# Nanobody replacements against a Papaver S-protein homolog

The target is an S-protein homolog from Papaver.

Target sequence: MMIVSRKLKCLSLFSSMVVFAVLATECSSQRTVPLGSWDPVHVSVANDISEGVELHIHCRSKEDDLGEHTLTYGNQFDWKFRIDLFVRTLFSCNMSWTDVDGKLVRGGYAMYNAERDWYRCENQCHFSVRKDCVYGYFKAKDAFECVYRFPGKAD

Starting nanobody, numbered sequentially along the chain: QVQLVESGGGSVQAGGSLRLSCAASGSTSSIYALGWFRQAPGKEREGVAALIKRGGKTYYADSVKGRFTVSLDNAKNTVYLQMNSLKPEDTALYYCAARRRGPDPYSDEEPPVYWGQGTQVTVSA

In silico complex, binder last:
Amino acid sequence: MMIVSRKLKCLSLFSSMVVFAVLATECSSQRTVPLGSWDPVHVSVANDISEGVELHIHCRSKEDDLGEHTLTYGNQFDWKFRIDLFVRTLFSCNMSWTDVDGKLVRGGYAMYNAERDWYRCENQCHFSVRKDCVYGYFKAKDAFECVYRFPGKAD
Amino acid sequence: QVQLVESGGGSVQAGGSLRLSCAASGSTSSIYALGWFRQAPGKEREGVAALIKRGGKTYYADSVKGRFTVSLDNAKNTVYLQMNSLKPEDTALYYCAARRRGPDPYSDEEPPVYWGQGTQVTVSA
């Protein structure tokens, strides 16, 4: 699980074991101190495509690049962050894989936008990437529904 | 074009209470969040309490949880801050803020934030 601070701009990377995912103490100055007690949001993106298919995913925001990850079937990529209602929170992800028939599938989705997604999933924003669609968790329904259909995919 | 007018500031002894009001006018239908910030002399402006207009979910700074309550009267477009058990460290200029909803969920442009002129709160020991 990766924890992302909105203020990772000055991280010293002396700890070469960045595979343990803690990159930064914030060191830049800010003109407005955000509300520091906002509930953390947990986003997860699972590879539920099919056995033998690796999902390539790269998520970033304006301030943070979460890096490229390759997910084997059944595995997921997670991150947590705190939001400020007066600063836009947006993470966008590019995704790709080679389907079992050799066809390259790719897509890009605004995986988390606080204005859109708080209402849908609140603090637990889980996604399931399947061969046709990215499915997002809807808290009120306690169910996953298609939120982004990959180009060229139909049932 | 949102205008915000704060009122209700004043002086009070420690342990006392005050209620701040912020009347919003203009293009208020596009407001996403409303809240209160404060700034003491020589310090940065900090968030105090806020709510999401749709649904009314509230958020508080740790330093004010359990003492302050933010609320909204939708009919009057007025946000309130009830401040109880006031402490000298709560002394500050209190600002109302409104943030508009962003028009494009894929854009990382910051939506506009509108500010009031502020109302002074002074808490004597």
């Amino acid at each position: 699980m990766m924890i992302v601070s909105r203020k990772l701009k000055c991280l010293s990377l002396f700890s070469s074991m960045v595979v343990f995912a803690v990159l930064a103490t914030e060191c830049s100055s800010q003109r407005t101190v955000p509300l520091g007690s906002w509930d953390p949001v947990h986003v997860s993106v699972a590879n539920d495509i099919s056995e033998g298919v690796e999902l390539h995913i790269h998520c970033r925001s304006k301030e943070d690049d979460l890096g490229e990850h390759t997910l084997t079937y059944g595995n997921q990529f997670d991150w947590k962050f705190r939001i400020d209602l007066f600063v836009r929170t947006l993470f966008s992800c590019n995704m790709s894989w080679t389907d079992v028939d050799g066809k390259l599938v790719r897509g890009g989705y605004a995986m988390y936008n606080a204005e859109r997604d708080w209402y849908r999933c609140e603090n637990q924003c889980h996604f399931s990437v399947r061969k046709d669609c990215v499915y997002g968790y809807f808290k009120a329904k306690d169910a996953f529904e298609c939120v982004y259909r990959f180009p060229g995919k139909a049932d | 074009q949102v205008q915000l007018v704060e009122s209700g500031g004043g002086s009070v002894q420690a342990g006392g209470s005050l209620r701040l009001s912020c009347a919003a006018s203009g293009s208020t239908s596009s407001i996403y969040a409303l809240g209160w910030f404060r700034q003491a002399p020589g310090k940065e402006r900090e968030g105090v309490a806020a709510l999401i207009k749709r649904g009314g979910k509230t958020y508080y700074a740790d330093s004010v949880k359990g003492r302050f309550t933010v609320s909204l009267d939708n009919a009057k477009n007025t946000v309130y801050l009830q401040m109880n058990s006031l402490k000298p460290e709560d002394t500050a200029l209190y600002y109302c803020a409104a943030r508009r909803r962003g028009p494009d969920p894929y854009s990382d442009e910051e939506p506009p934030v509108y500010w009031g002129q502020g109302t002074q709160v002074t808490v004597s020991a």

All structures and binding outcomes here come from computation, not experiment.

## P105D and D108Q

In the binder's CDR3, P105 makes a backbone hydrogen bond to target N113, and D108 rests against target K62. What happens when they become aspartate and glutamine?

Prediction: The candidate scores far above the starting design and becomes the parent sequence. D105 keeps the bond and adds contact with target R116, whose positive charge may suit it. Q108 settles against target L90, plausibly a better neighbor for a neutral amide than for an acid. Either replacement could be responsible.

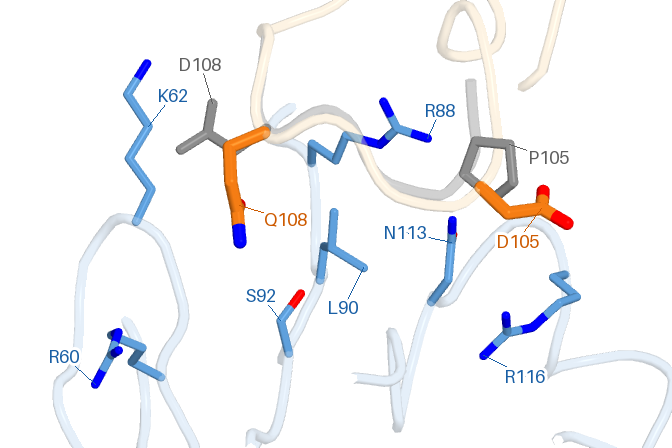
P105D and D108Q beside target K62, L90, N113 and R116, with old side chains gray, new ones orange and target residues blue. Dashes in these pictures mark polar contacts in a single prediction; a bond that most other predictions lack is treated as absent in the text.

## L34R and I52V

Binder L34 in CDR1 only grazes target F86, while I52 in CDR2 lies against target L85 and W118. How do arginine and valine fare?

Prediction: This pair scores far below the parent sequence. The shorter V52 keeps L85 but loses W118, and R34 gains nothing. Position 34 usually faces a nanobody's core, so a buried charge may also hurt.

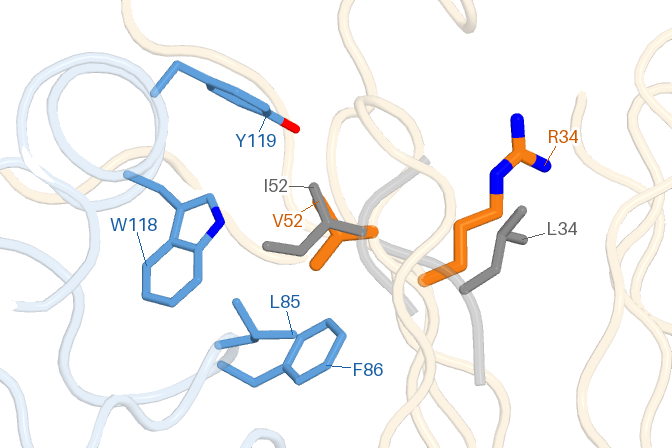
I52V and L34R with target L85, F86, W118 and Y119.

## R54P and D105F

R54 in CDR2 touches target Y119 and hydrogen-bonds to it through its backbone. Binder D105 meets target N113 and R116. Do proline and phenylalanine suit these places?

Prediction: Together they score far below the parent sequence. Both backbone bonds survive, and F105 lies against N113 and R116, but P54 stops packing on Y119. Lost charge pairing at 105 or a constrained CDR2 might explain the drop.

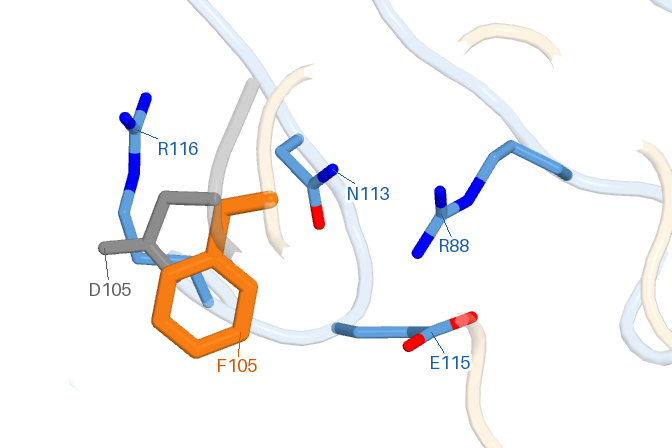
D105F with target R88, N113, E115 and R116.

## Y59F and S107Y

Binder Y59 covers target G36, S37 and L85, and the backbone of S107 in CDR3 bonds to target R88. What follows from removing a hydroxyl at 59 and adding a ring at 107?

Prediction: The result scores far below the parent sequence. F59 keeps its neighbors, but Y107 has no stable contact. Binder D104 turns from R88 toward target N113 and R116, and D105 loses its backbone bond. The bulky tyrosine may be rearranging CDR3.

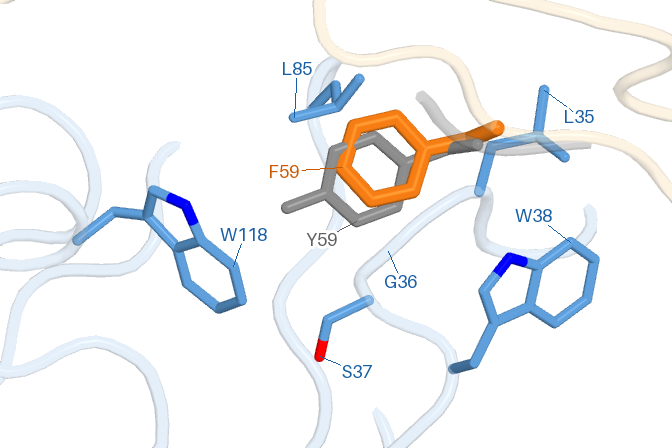
Y59F with target G36, S37, W38 and L85.

## L34Y and R99W

Binder L34 brushes target F86. R99 in CDR3 packs against F86, bonds to the backbone of target L85 and V87, and forms a salt bridge with target E115. Can aromatic residues take over?

Prediction: The candidate scores far below the parent sequence, and no reliable binding arrangement emerges. Tryptophan cannot reproduce arginine's charge or array of hydrogen-bond donors, a likely cost, though Y34 may also crowd the core.

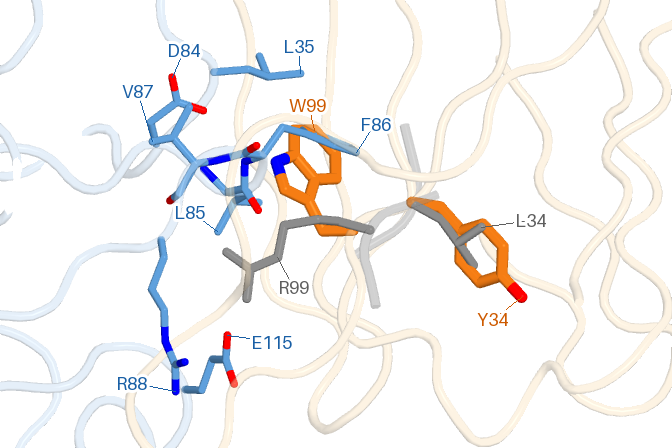
R99W and L34Y, laid onto the earlier design's pose, with target L85, F86, V87 and E115.

## Y106D and Q108D

In CDR3, Y106 lightly touches target L90, S92 and A110, and Q108 rests on L90. What do acids here do?

Prediction: They leave the candidate scoring far below the parent sequence. D106 stays at the margin, while D108 leaves L90 and hardly reaches target K62. Backbone bonding to target R88 also shifts along the loop. Extra negative charge may unsettle an already acidic CDR3.

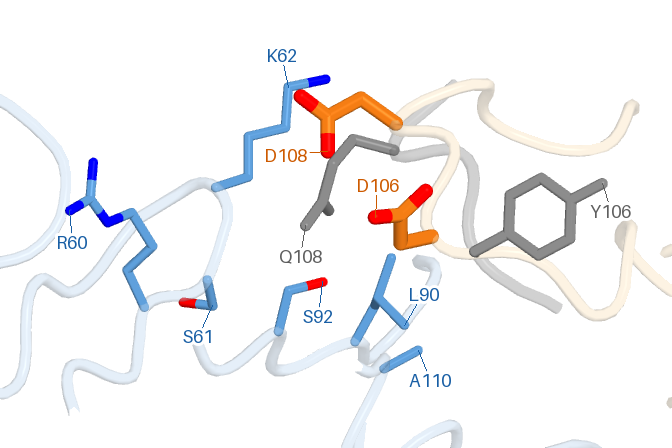
Q108D and Y106D with target K62, L90, S92 and A110.

## Y32F and Q108D

Binder Y32 in CDR1 lies against target E115, and Q108 against target L90. How does phenylalanine at 32 work alongside the original aspartate at 108?

Prediction: This candidate scores below the parent sequence. F32 keeps E115 and adds target L85, whereas D108 trades L90 for a backbone bond to target K62. Leaving L90 again accompanies a decline, although the missing tyrosine hydroxyl could matter too.

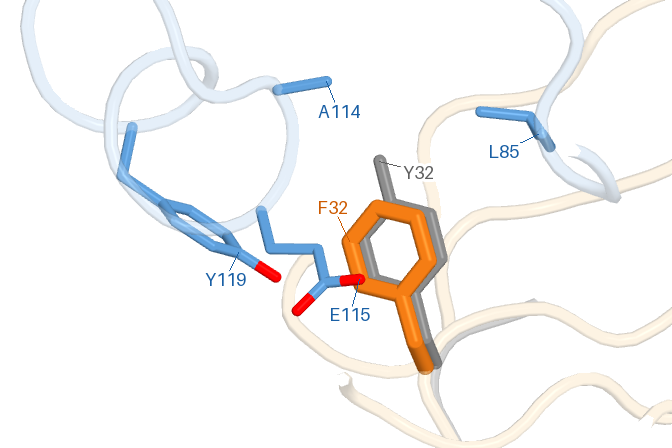
Y32F with target L85, A114, E115 and Y119.

## R54Y and K57M

In CDR2, R54 engages target Y119 and K57 leans on target W118. Does removing both positive charges matter?

Prediction: The candidate scores about level with the parent sequence, which is retained. M57 still meets W118, probably because methionine resembles lysine's nonpolar stem. Y54 makes no lasting contact, suggesting that R54's hold on Y119 is dispensable here.

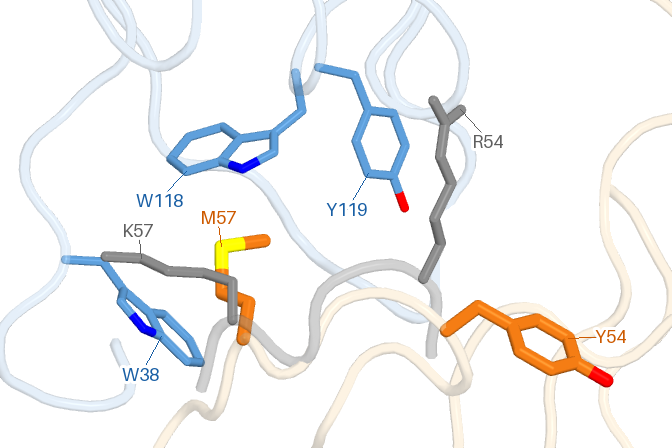
K57M and R54Y with target W38, W118 and Y119.

## A33N and R99K

A33 in CDR1 sits in faint contact with target L85 and F86. Binder R99 links the backbone of target L85 and V87 with E115, and touches F86. Can asparagine and lysine serve?

Prediction: The pair scores far below the parent sequence. N33 bonds to the L85 backbone and meets F86. K99 lies against F86 and V87 but loses the hydrogen bonds and salt bridge. Positive charge alone seems insufficient, though N33 may share the responsibility.

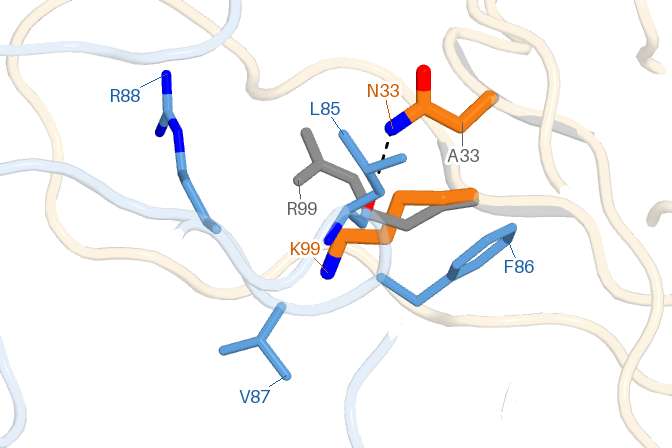
R99K and A33N with target L85, F86, V87 and R88, the old binder laid onto the new pose.

## I52R and R101F

Binder I52 contacts target L85 and W118, while R101 in CDR3 scarcely reaches target E115. What comes of arginine at 52 and phenylalanine at 101?

Prediction: The candidate scores above the parent sequence and takes its place. R52 keeps both contacts and extends to target Y119, and F101 packs against E115. Binder K57 gains a salt bridge, and Y59 a hydrogen bond, with target D39. Arginine's length and flat charged tip may suit the aromatic patch, but the replacements' contributions cannot be separated.

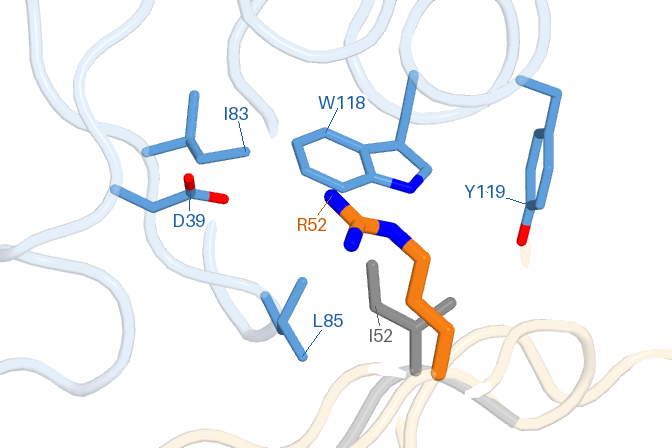
I52R with target D39, L85, W118 and Y119.

## A50M and R54Q

In CDR2, A50 just reaches target L35, L85 and F86, and R54 makes a backbone bond to target Y119. How do methionine and glutamine compare?

Prediction: They score far below the parent sequence, with no dependable placement on the target. Since position 54 accepted tyrosine earlier, crowding by M50 is the likelier explanation, though it is not tested alone.

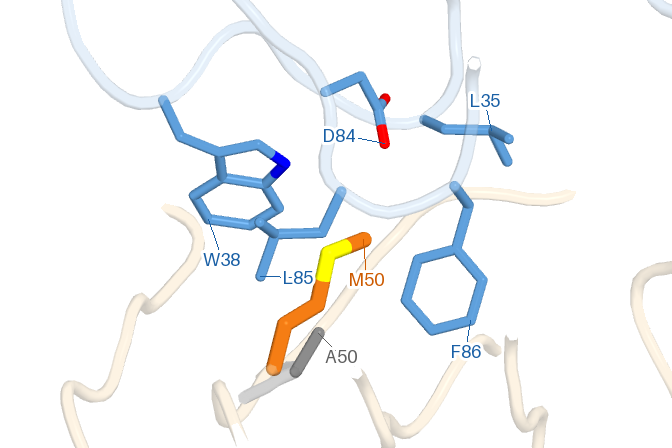
A50M with target L35, W38, L85 and F86.

## Y32N and F101L

Binder Y32 now touches target L85 and E115, and F101 also rests on E115. What if both rings give way to smaller side chains?

Prediction: The candidate scores far below the parent sequence, and its position on the target is uncertain. The rings may supply packing surface that asparagine and leucine cannot.

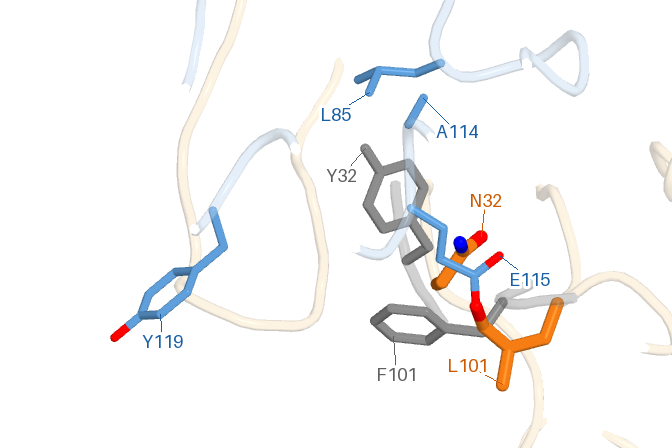
Y32N and F101L with target L85, E115 and Y119.

## L34T and R52Y

Binder L34 makes only glancing contact with target F86, and R52 spans target L85, W118 and Y119. Are threonine and tyrosine good substitutes?

Prediction: This combination scores far below the parent sequence. T34 remains marginal, Y52 misses Y119, and binder K57 and Y59 let go of target D39. Arginine may help position this edge of the binder, while threonine may weaken the core.

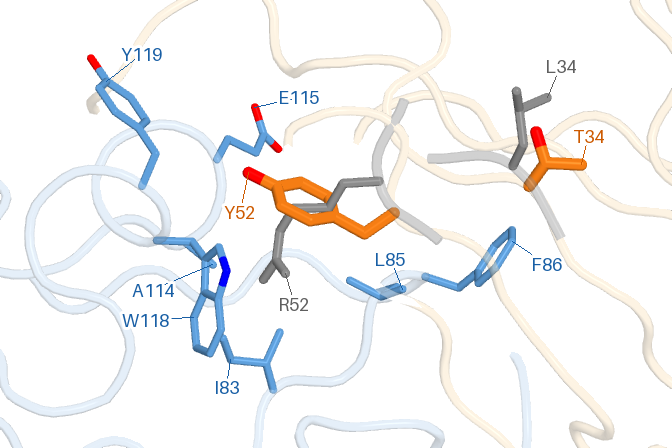
R52Y and L34T with target L85, F86, W118 and Y119.

## Y32H and S107H

Binder Y32 lies on target L85 and E115, and the S107 backbone bonds to target R88. What does histidine do at both?

Prediction: The candidate scores far below the parent sequence. H32 keeps E115 and bonds to the L85 backbone, but H107 loses steady contact, as tyrosine did. Position 107 may need a small residue, although H32 could contribute to the decline.

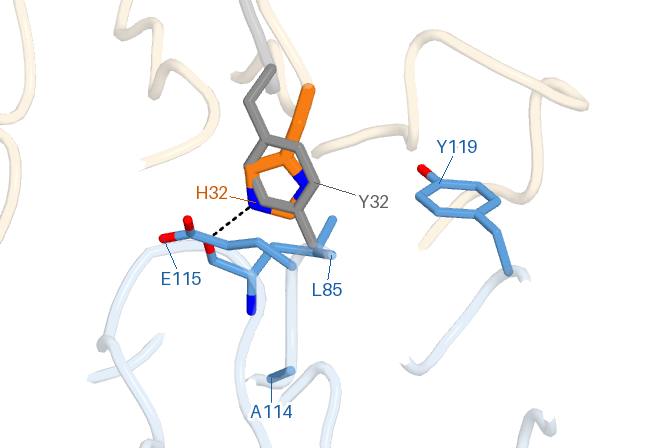
Y32H with target L85, A114, E115 and Y119.

## R52Y and R99V

Binder R52 covers target L85, W118 and Y119. R99 bonds to the L85 backbone, touches target F86 and pairs with target E115. Can tyrosine and valine stand in?

Prediction: The pair scores far below the parent sequence and yields no trustworthy complex. Valine offers neither arginine's reach nor its polar bonds, and Y52 may compound the loss.

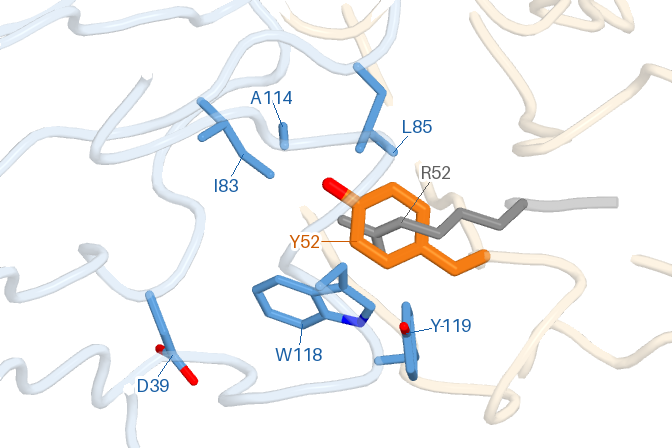
R52Y with target D39, L85, W118 and Y119.

## What this target wants

The best design carries I52R, R101F, P105D and D108Q. It scores far above the start, with a confidently predicted interface.

Final sequence: QVQLVESGGGSVQAGGSLRLSCAASGSTSSIYALGWFRQAPGKEREGVAALRKRGGKTYYADSVKGRFTVSLDNAKNTVYLQMNSLKPEDTALYYCAARRFGPDDYSQEEPPVYWGQGTQVTVSA

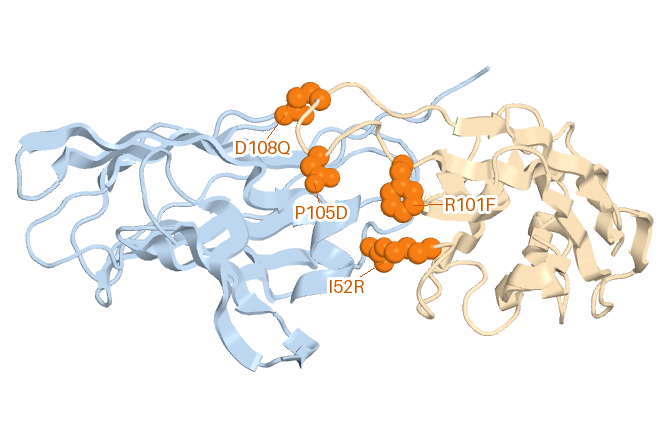
The final complex, target pale blue and binder pale orange, with side chains changed from the start as orange spheres.

The predictions favor enclosing target L85 and F86 with binder Y32, A33, F37, Y59, A97 and V113, and keeping arginine at 99 to join the L85 backbone to target E115. They favor a long arginine at 52 against target W118 and Y119, with binder K57 and Y59 meeting target D39, and rings at 32 and 101 beside E115.

In CDR3, they favor aspartate at 105 near target N113, neutral glutamine at 108 against target L90, and a small serine at 107, preserving the backbone bonds to target R88.

They disfavor replacing binder L34 or R99, enlarging A50 or S107, and placing acids at 106 and 108. Because every candidate pairs its replacements, these preferences for individual positions remain inferences.